A cysteine, the one that heads the phosphate-binding loop typical of its enzyme family, lay within the site addressed on this bacterial protein tyrosine phosphatase. The binder was a 66-residue minibinder that presented two helices to the target.

Target sequence: MSTEPKIRILYLCTGNSCRSQMAEAWTNHLKGHLIEARSAGVTPHGLDPGAVKAMAEAGLDISGQSSKDVDTLEHLEFDYVITLCDNAQRACPVFPAKTRVLHLPFDDPPRLAASARTEEEAMMHYRRVRDEIKAFVEKLPEVLTRDE

Starting binder sequence: NSMAYALMMAYYEMYYEIREELRRFEAEREDEELDEEEREEERELRRALDILRRKLRRRGVEVPPL

Computed backbone of the complex, before any changes:
Amino acid sequence: MSTEPKIRILYLCTGNSCRSQMAEAWTNHLKGHLIEARSAGVTPHGLDPGAVKAMAEAGLDISGQSSKDVDTLEHLEFDYVITLCDNAQRACPVFPAKTRVLHLPFDDPPRLAASARTEEEAMMHYRRVRDEIKAFVEKLPEVLTRDE
Amino acid sequence: NSMAYALMMAYYEMYYEIREELRRFEAEREDEELDEEEREEERELRRALDILRRKLRRRGVEVPPL
Repeated sequence: MSTEPKIRILYLCTGNSCRSQMAEAWTNHLKGHLIEARSAGVTPHGLDPGAVKAMAEAGLDISGQSSKDVDTLEHLEFDYVITLCDNAQRACPVFPAKTRVLHLPFDDPPRLAASARTEEEAMMHYRRVRDEIKAFVEKLPEVLTRDE
Repeated sequence: NSMAYALMMAYYEMYYEIREELRRFEAEREDEELDEEEREEERELRRALDILRRKLRRRGVEVPPL
């Protein structure tokens, strides 16, 4: 009947190939009644096959998702922009704005897999980060409002 | 607007993170040549840095080069 508007989250990473795709999929799957999630990249270059395989092993088909430039989504409004880079070193000044920017670092599975000796070793990196992102998503939305 | 501002902040953070990663990358390799995977990673990071600098400049934010 009456529904509150969904929280809108943009997941942002460099390539939009793995981490942000996993986060988008987990969020919409587990919390789609409360949250509408999108993802984008700065230098998109395609959906990572390892990410597709890892998510499929967990029961989610992301093969239809696309790697896309964040510029294509600038016309949309989001409540949160969450960066997923694996290095969270510099704090930006806090300004009064409706949209909140958060940084939640996760390791980059394609980069870690590049040094793997076997496919099994490579996929372990994808599975670990997939599950870490799931655990974070399970805490949504409450974890986002803790510091407001 | 609020989204444009949020993206500027996100790009600013990503720019400095990638710049720091490139500096660490160079420092750790003083004694050895890069293999092809390492060279490709460096090229990808440099491409991302250039693109982020452009996105920031369009929003009136100047950041230092490498």

Nothing was measured in a lab, so every structure and every effect described here was a computed prediction.

In the starting model, the binder's first helix laid M3 against target F78 and V81, Y11 against target V42 and V70, and M14 against the cysteine, target C13, and its neighbours. From the second helix, binder K55, R58 and R59 reached an acidic patch formed by target D69, D71 and E74. Each step was built on the current lead and compared with it, beginning with this design.

Step 1 placed M3L in the binder, which was likely on par with the current lead. The methionine had rested on target F78 and V81, whereas leucine kept F78 and exchanged V81 for E74. One medium-sized hydrophobic side chain apparently served about as well as another here, and the substitution was not kept.

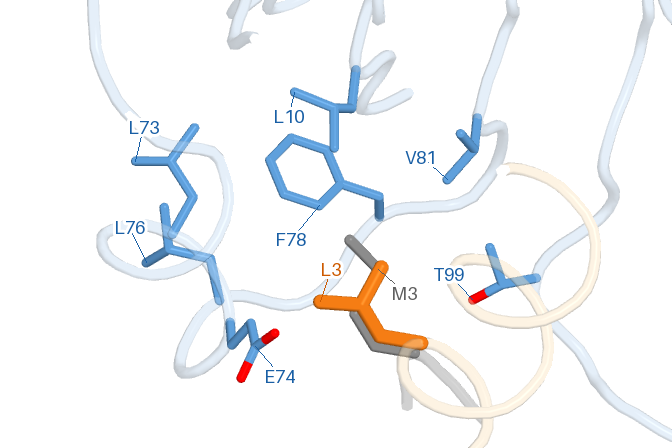
Binder M3L near target E74, F78 and V81, with the old side chain in gray, the new one in orange and target residues in blue. In every panel, a dashed line is a polar contact in that particular model; the text counts only contacts that most of the models share.

Step 2 combined E41L and A48S, and all told the variant was predicted to bind no differently. On the second helix, leucine gave up the glutamate's contact with target R111, while serine formed a hydrogen bond to target T43, which alanine had only brushed. The loss and gain may have cancelled, or both may have mattered little. Neither was carried forward.

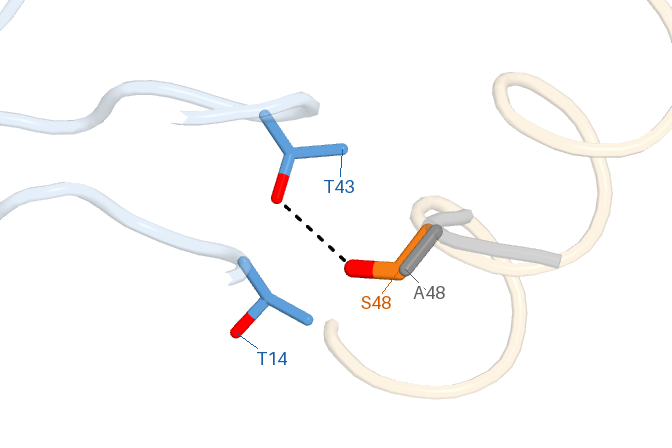
Binder A48S beside target T14 and T43.

Step 3 was K55L, and its expected effect on affinity was detrimental. The lysine had lain against target V42 while forming salt bridges with target D69 and D71. The variant could not be placed reliably on the target and was dropped. Leucine can mimic the hydrocarbon stem of lysine but not its charged tip, so the missing charge was the probable cause.

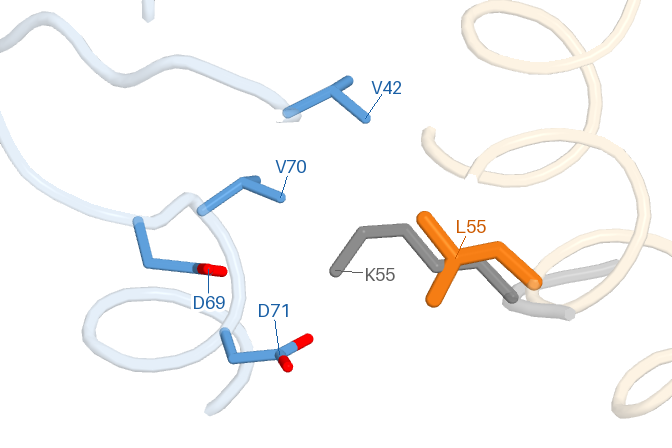
Binder K55L with target V42, D69, V70 and D71.

Step 4 introduced M14F and R24L, which in silico left affinity unaltered. Phenylalanine retained the methionine's contacts with target L12, C13, V42 and C85 and added T83, suggesting room for a ring. Binder R24 had only grazed target N87, and leucine found no lasting partner. Elsewhere, binder E37 and E41 lost their packing against target A114 and R111. The current lead stayed.

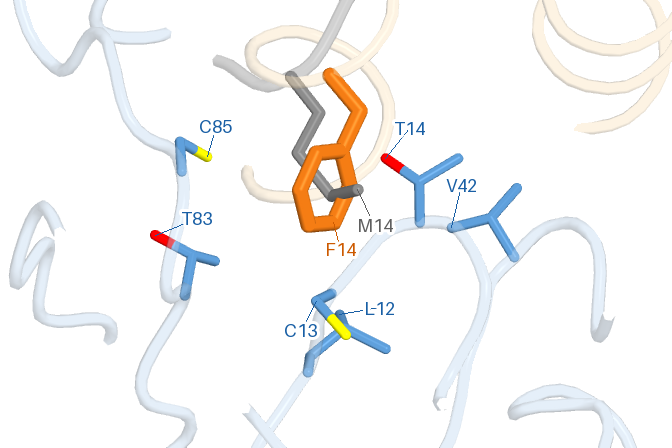
Binder M14F among target L12, C13, V42, T83 and C85.

Step 5 put M3F and E13R in the binder, likely leaving it level with the current lead. The ring kept target F78 and V81 and extended to L10 and E74. Arginine, replacing a loosely engaged glutamate, leaned on target C92 and H103 and hydrogen-bonded to H103 and the target R90 backbone. The added contacts brought no predicted benefit, and the pair was set aside.

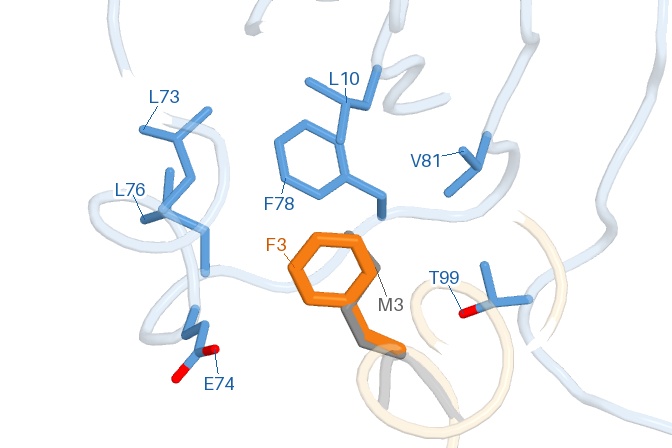
Binder M3F with target L10, E74, F78 and V81.

Step 6 paired L52M with K55D, and overall this variant was modelled as binding more weakly. Both original side chains had touched target V42, and no dependable bound arrangement emerged without them. Aspartate would put a negative charge where lysine had paired with target D69 and D71, a plausible cause, although the share due to L52M was unknown. Both were discarded.

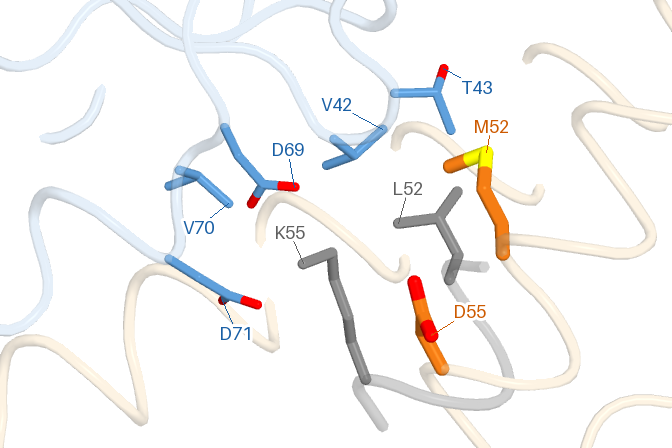
Binder K55D and L52M near target V42, T43, D69 and D71.

Step 7 made M14R and R58K, with a predicted effect on affinity that was harmful. Binder M14 had nestled among target L12, C13, V42 and C85, and binder R58 had paired with target D71. The variant's position was too uncertain to assign new contacts. Lysine preserved the charge at 58, so forcing arginine into a largely nonpolar hollow seemed the likelier problem, but the two were not separated. Neither was kept.

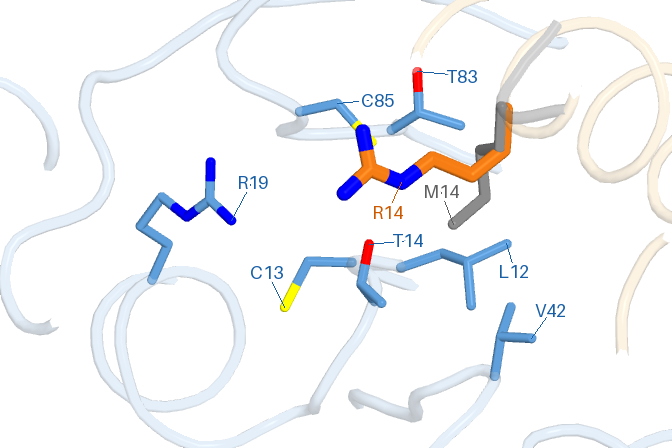
Binder M14R, laid onto the earlier design's pose, with target L12, C13, R19, V42 and C85.

Step 8 joined M3F to I51A, which in silico raised affinity. The phenylalanine spread across target L10, E74, L76, F78 and V81, and its backbone hydrogen-bonded to target T99. Alanine largely withdrew from target V42 and T43, where isoleucine had rested. Fuller packing at position 3 may have helped, but M3F had brought no gain alongside E13R, so the smaller residue at 51 could equally have mattered. Both substitutions passed into the current lead.

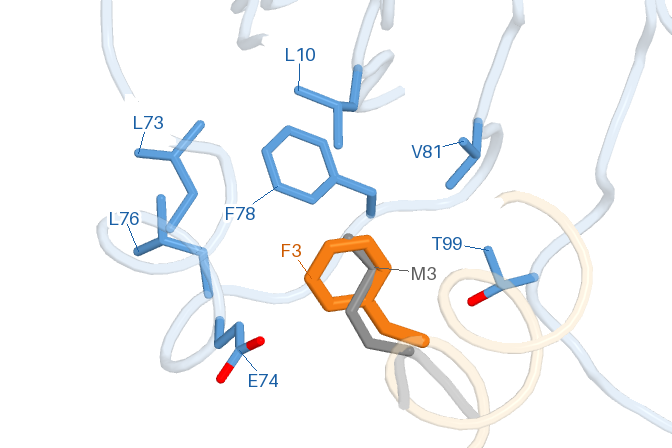
Binder M3F among target L10, L76, F78, V81 and T99.

Step 9 brought Y11D and A51H into the binder, likely making it far poorer than the current lead. The tyrosine had covered target V70, and the alanine had sat lightly by target V42 and T43. No trustworthy pose was obtained. Replacing a ring with an acid near the target's acidic patch could have cost packing and added repulsion, and histidine may have crowded the neighbouring loop. The pair was dropped.

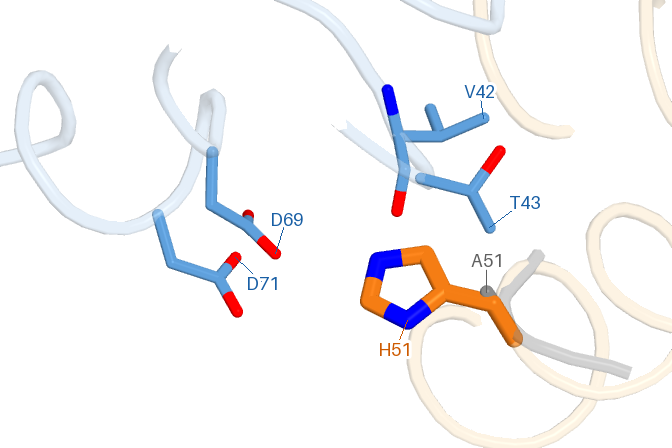
Binder A51H, laid onto the earlier design's pose, with target V42, T43, D69 and D71.

Step 10 was E17G, and all told this variant was predicted to bind far more strongly. The glutamate had pressed on target N87, whereas glycine only skimmed N87 and Q89. The new contacts appeared one helical turn away, where binder E13 settled against target Q89 and R90 and made a backbone-to-backbone hydrogen bond with Q89. Removing the side chain probably let this target loop approach the first helix, outweighing glycine's usual cost to helix stability. E17G joined the current lead.

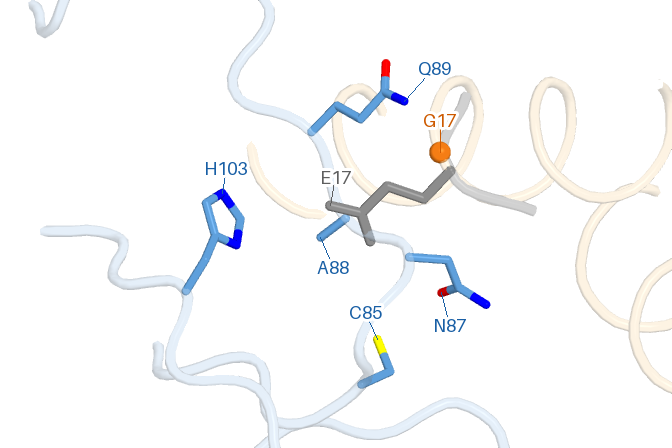
Binder E17G beside target N87, A88 and Q89.

Step 11 was K55E, and its expected effect on affinity was severely detrimental. The lysine's salt bridges to target D69 and D71 disappeared, as did its packing against V42 and V70, and the glutamate sat near the like charge of target E74. Binder R58 also lost its bridge to target D71. Charge reversal seemed to unsettle the neighbouring pairing as well, and K55 was retained.

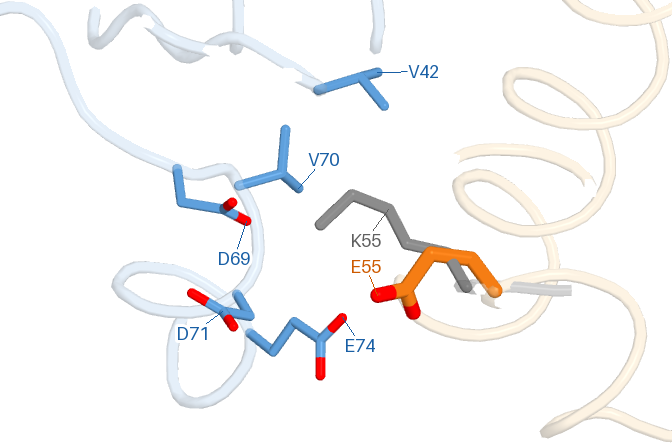
Binder K55E with target V42, D69, D71 and E74.

Step 12 introduced E21Y, which in silico lowered affinity sharply. The glutamate had hydrogen-bonded to target N87 despite lying near the acidic target D86, while tyrosine made only glancing contact with N87. Binder E13 also lost its hold on target A91, and binder F3 its backbone bond to target T99. The bulky ring may have disturbed the seating of the first helix. It was not adopted.

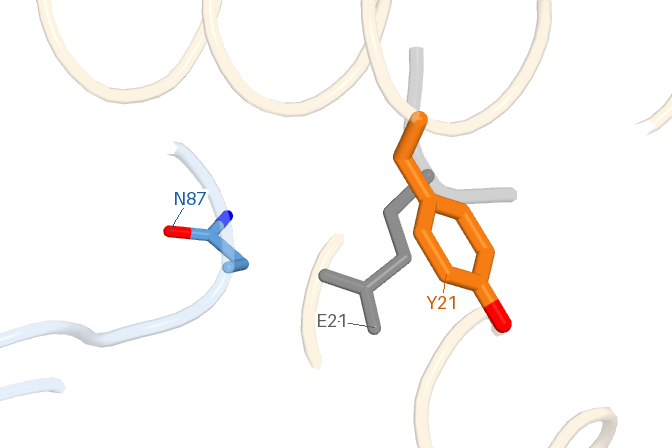
Binder E21Y next to target N87.

Step 13 placed L7S and K55R in the binder, giving what was likely a much poorer binder than the current lead. Serine lost the leucine's contact with target V70. Arginine kept the bridges to target D69 and D71 and bonded to the target V42 backbone, but binder R59 parted from target E74 and binder F3 loosened. With the charge preserved, lost hydrophobic packing at 7 was a reasonable suspect, though arginine's size could not be cleared. The current lead stood.

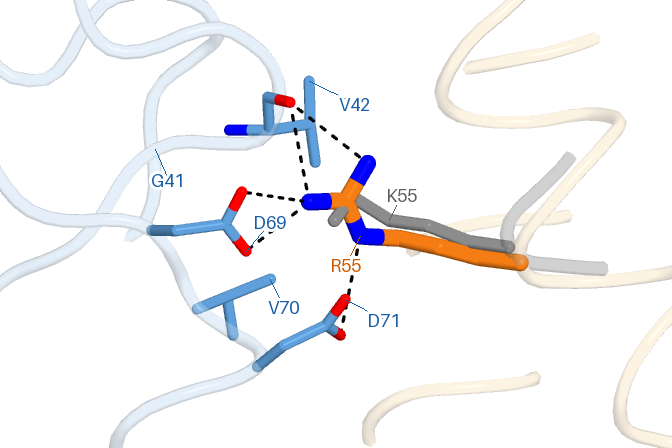
Binder K55R with target V42, D69, V70 and D71.

Step 14 combined Y5F and Y11F, and on balance the variant was computed to bind more strongly. Each ring shed a hydroxyl and kept its partners, target F95 for position 5 and target V42 and V70 for position 11. Binder M9 regained target F95, and binder R59 added a bridge to target D71. These nonpolar surfaces may have preferred rings that were easier to strip of water, although neither substitution was tested alone. Both entered the current lead.

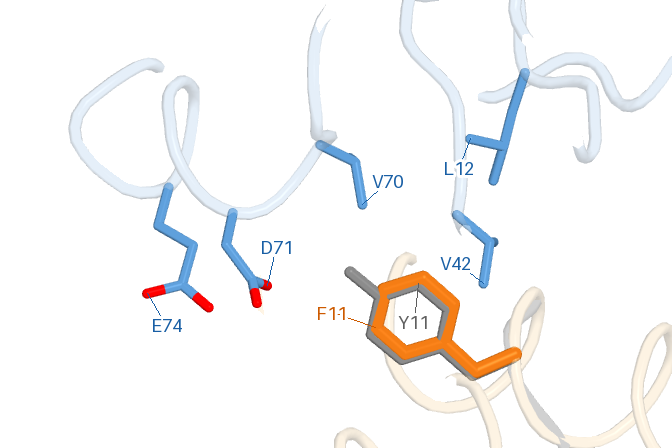
Binder Y11F near target L12, V42, V70 and D71.

Step 15 made F11Y and A48L, and the predicted effect on affinity was strongly unfavourable. The restored hydroxyl bonded to target D71, but the ring left target V42. Leucine at 48 reached V42 in addition to the alanine's partner, target T14, while binder M14 lost target T14 and T83. The larger residue may have wedged its neighbours away, and the tyrosine may have undone part of the previous gain. Neither was carried forward.

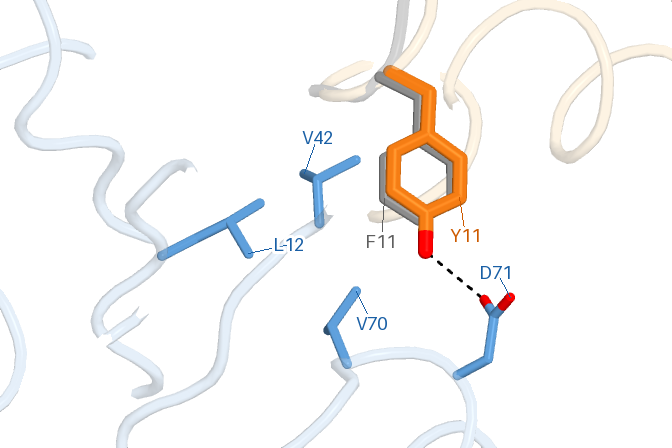
Binder F11Y with target L12, V42, V70 and D71.

Step 16 was G17T, which in silico reduced affinity. Threonine pressed on target N87, which glycine had scarcely reached, and the backbone hydrogen bond between binder E13 and target Q89 vanished. This mirrored step 10 and supported the inference that a side chain here held the target loop away. Glycine stayed.

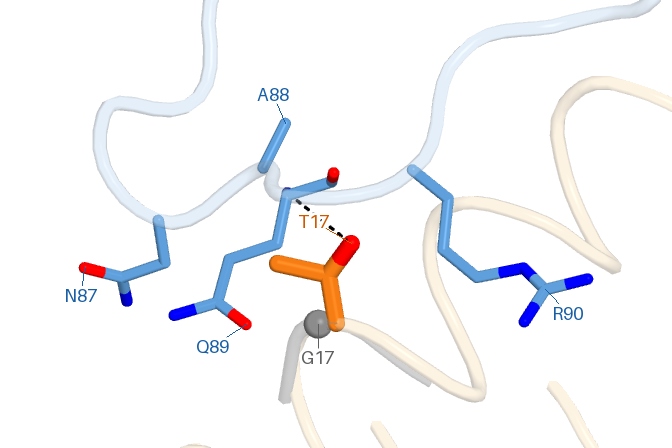
Binder G17T beside target N87, A88, Q89 and R90.

Step 17 put E21D and A51G in the binder, which was likely a match for the current lead. Aspartate hydrogen-bonded to target N87, which the glutamate by then only brushed, and glycine remained as marginal to target V42 and T43 as alanine had been. Shortening both side chains seemed tolerable but offered no advantage, so the current lead was unchanged.

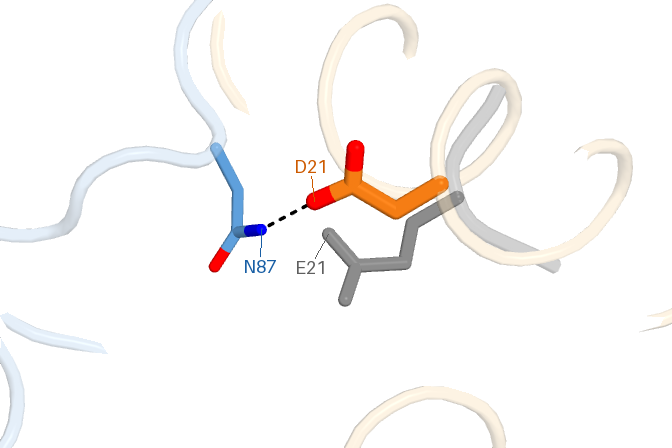
Binder E21D next to target N87.

The best design overall was the one from step 14, carrying M3F, Y5F, Y11F, E17G and I51A. It was predicted to bind far better than the starting design, and its interface was modelled with confidence.

Final binder sequence: NSFAFALMMAFYEMYYGIREELRRFEAEREDEELDEEEREEERELRRALDALRRKLRRRGVEVPPL

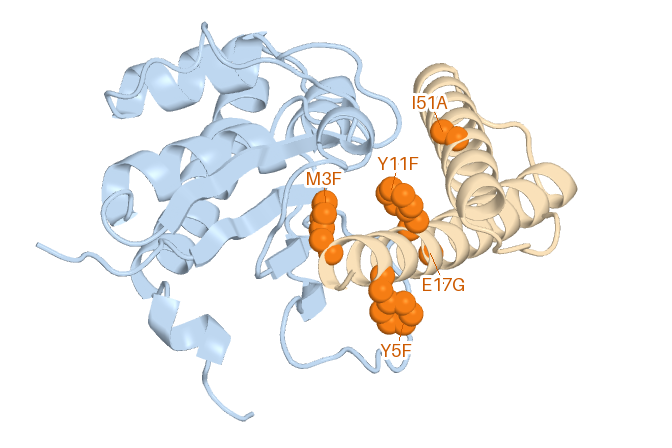
The whole final complex, with the target in pale blue, the binder in pale orange and side chains that differ from the start as orange spheres.

The predictions favoured a hydrophobic face along the binder's first helix. Binder F3 lay among target L10, L76, F78 and V81, binder F5 and M9 met target F95, and binder L7 and F11 covered target V70, with F11 also reaching target V42. Phenylalanine was preferred to tyrosine at 5 and 11 when the two changed together. Position 14 accepted methionine or phenylalanine beside target L12. Position 17 did best as glycine, apparently leaving room for binder E13 to pair with the backbone of target Q89, and position 21 accommodated either acidic residue.

On the second helix, the predictions favoured positive charge facing target D69, D71 and E74, most clearly lysine at 55, with binder R58 and R59 alongside. Small residues suited 48 and 51, although that evidence came from paired substitutions. The clearest things to avoid were leucine or an acid at 55, glutamate or threonine at 17, and tyrosine at 21. Paired substitutions also cast suspicion on serine at 7, aspartate at 11, arginine at 14, leucine at 48 and histidine at 51.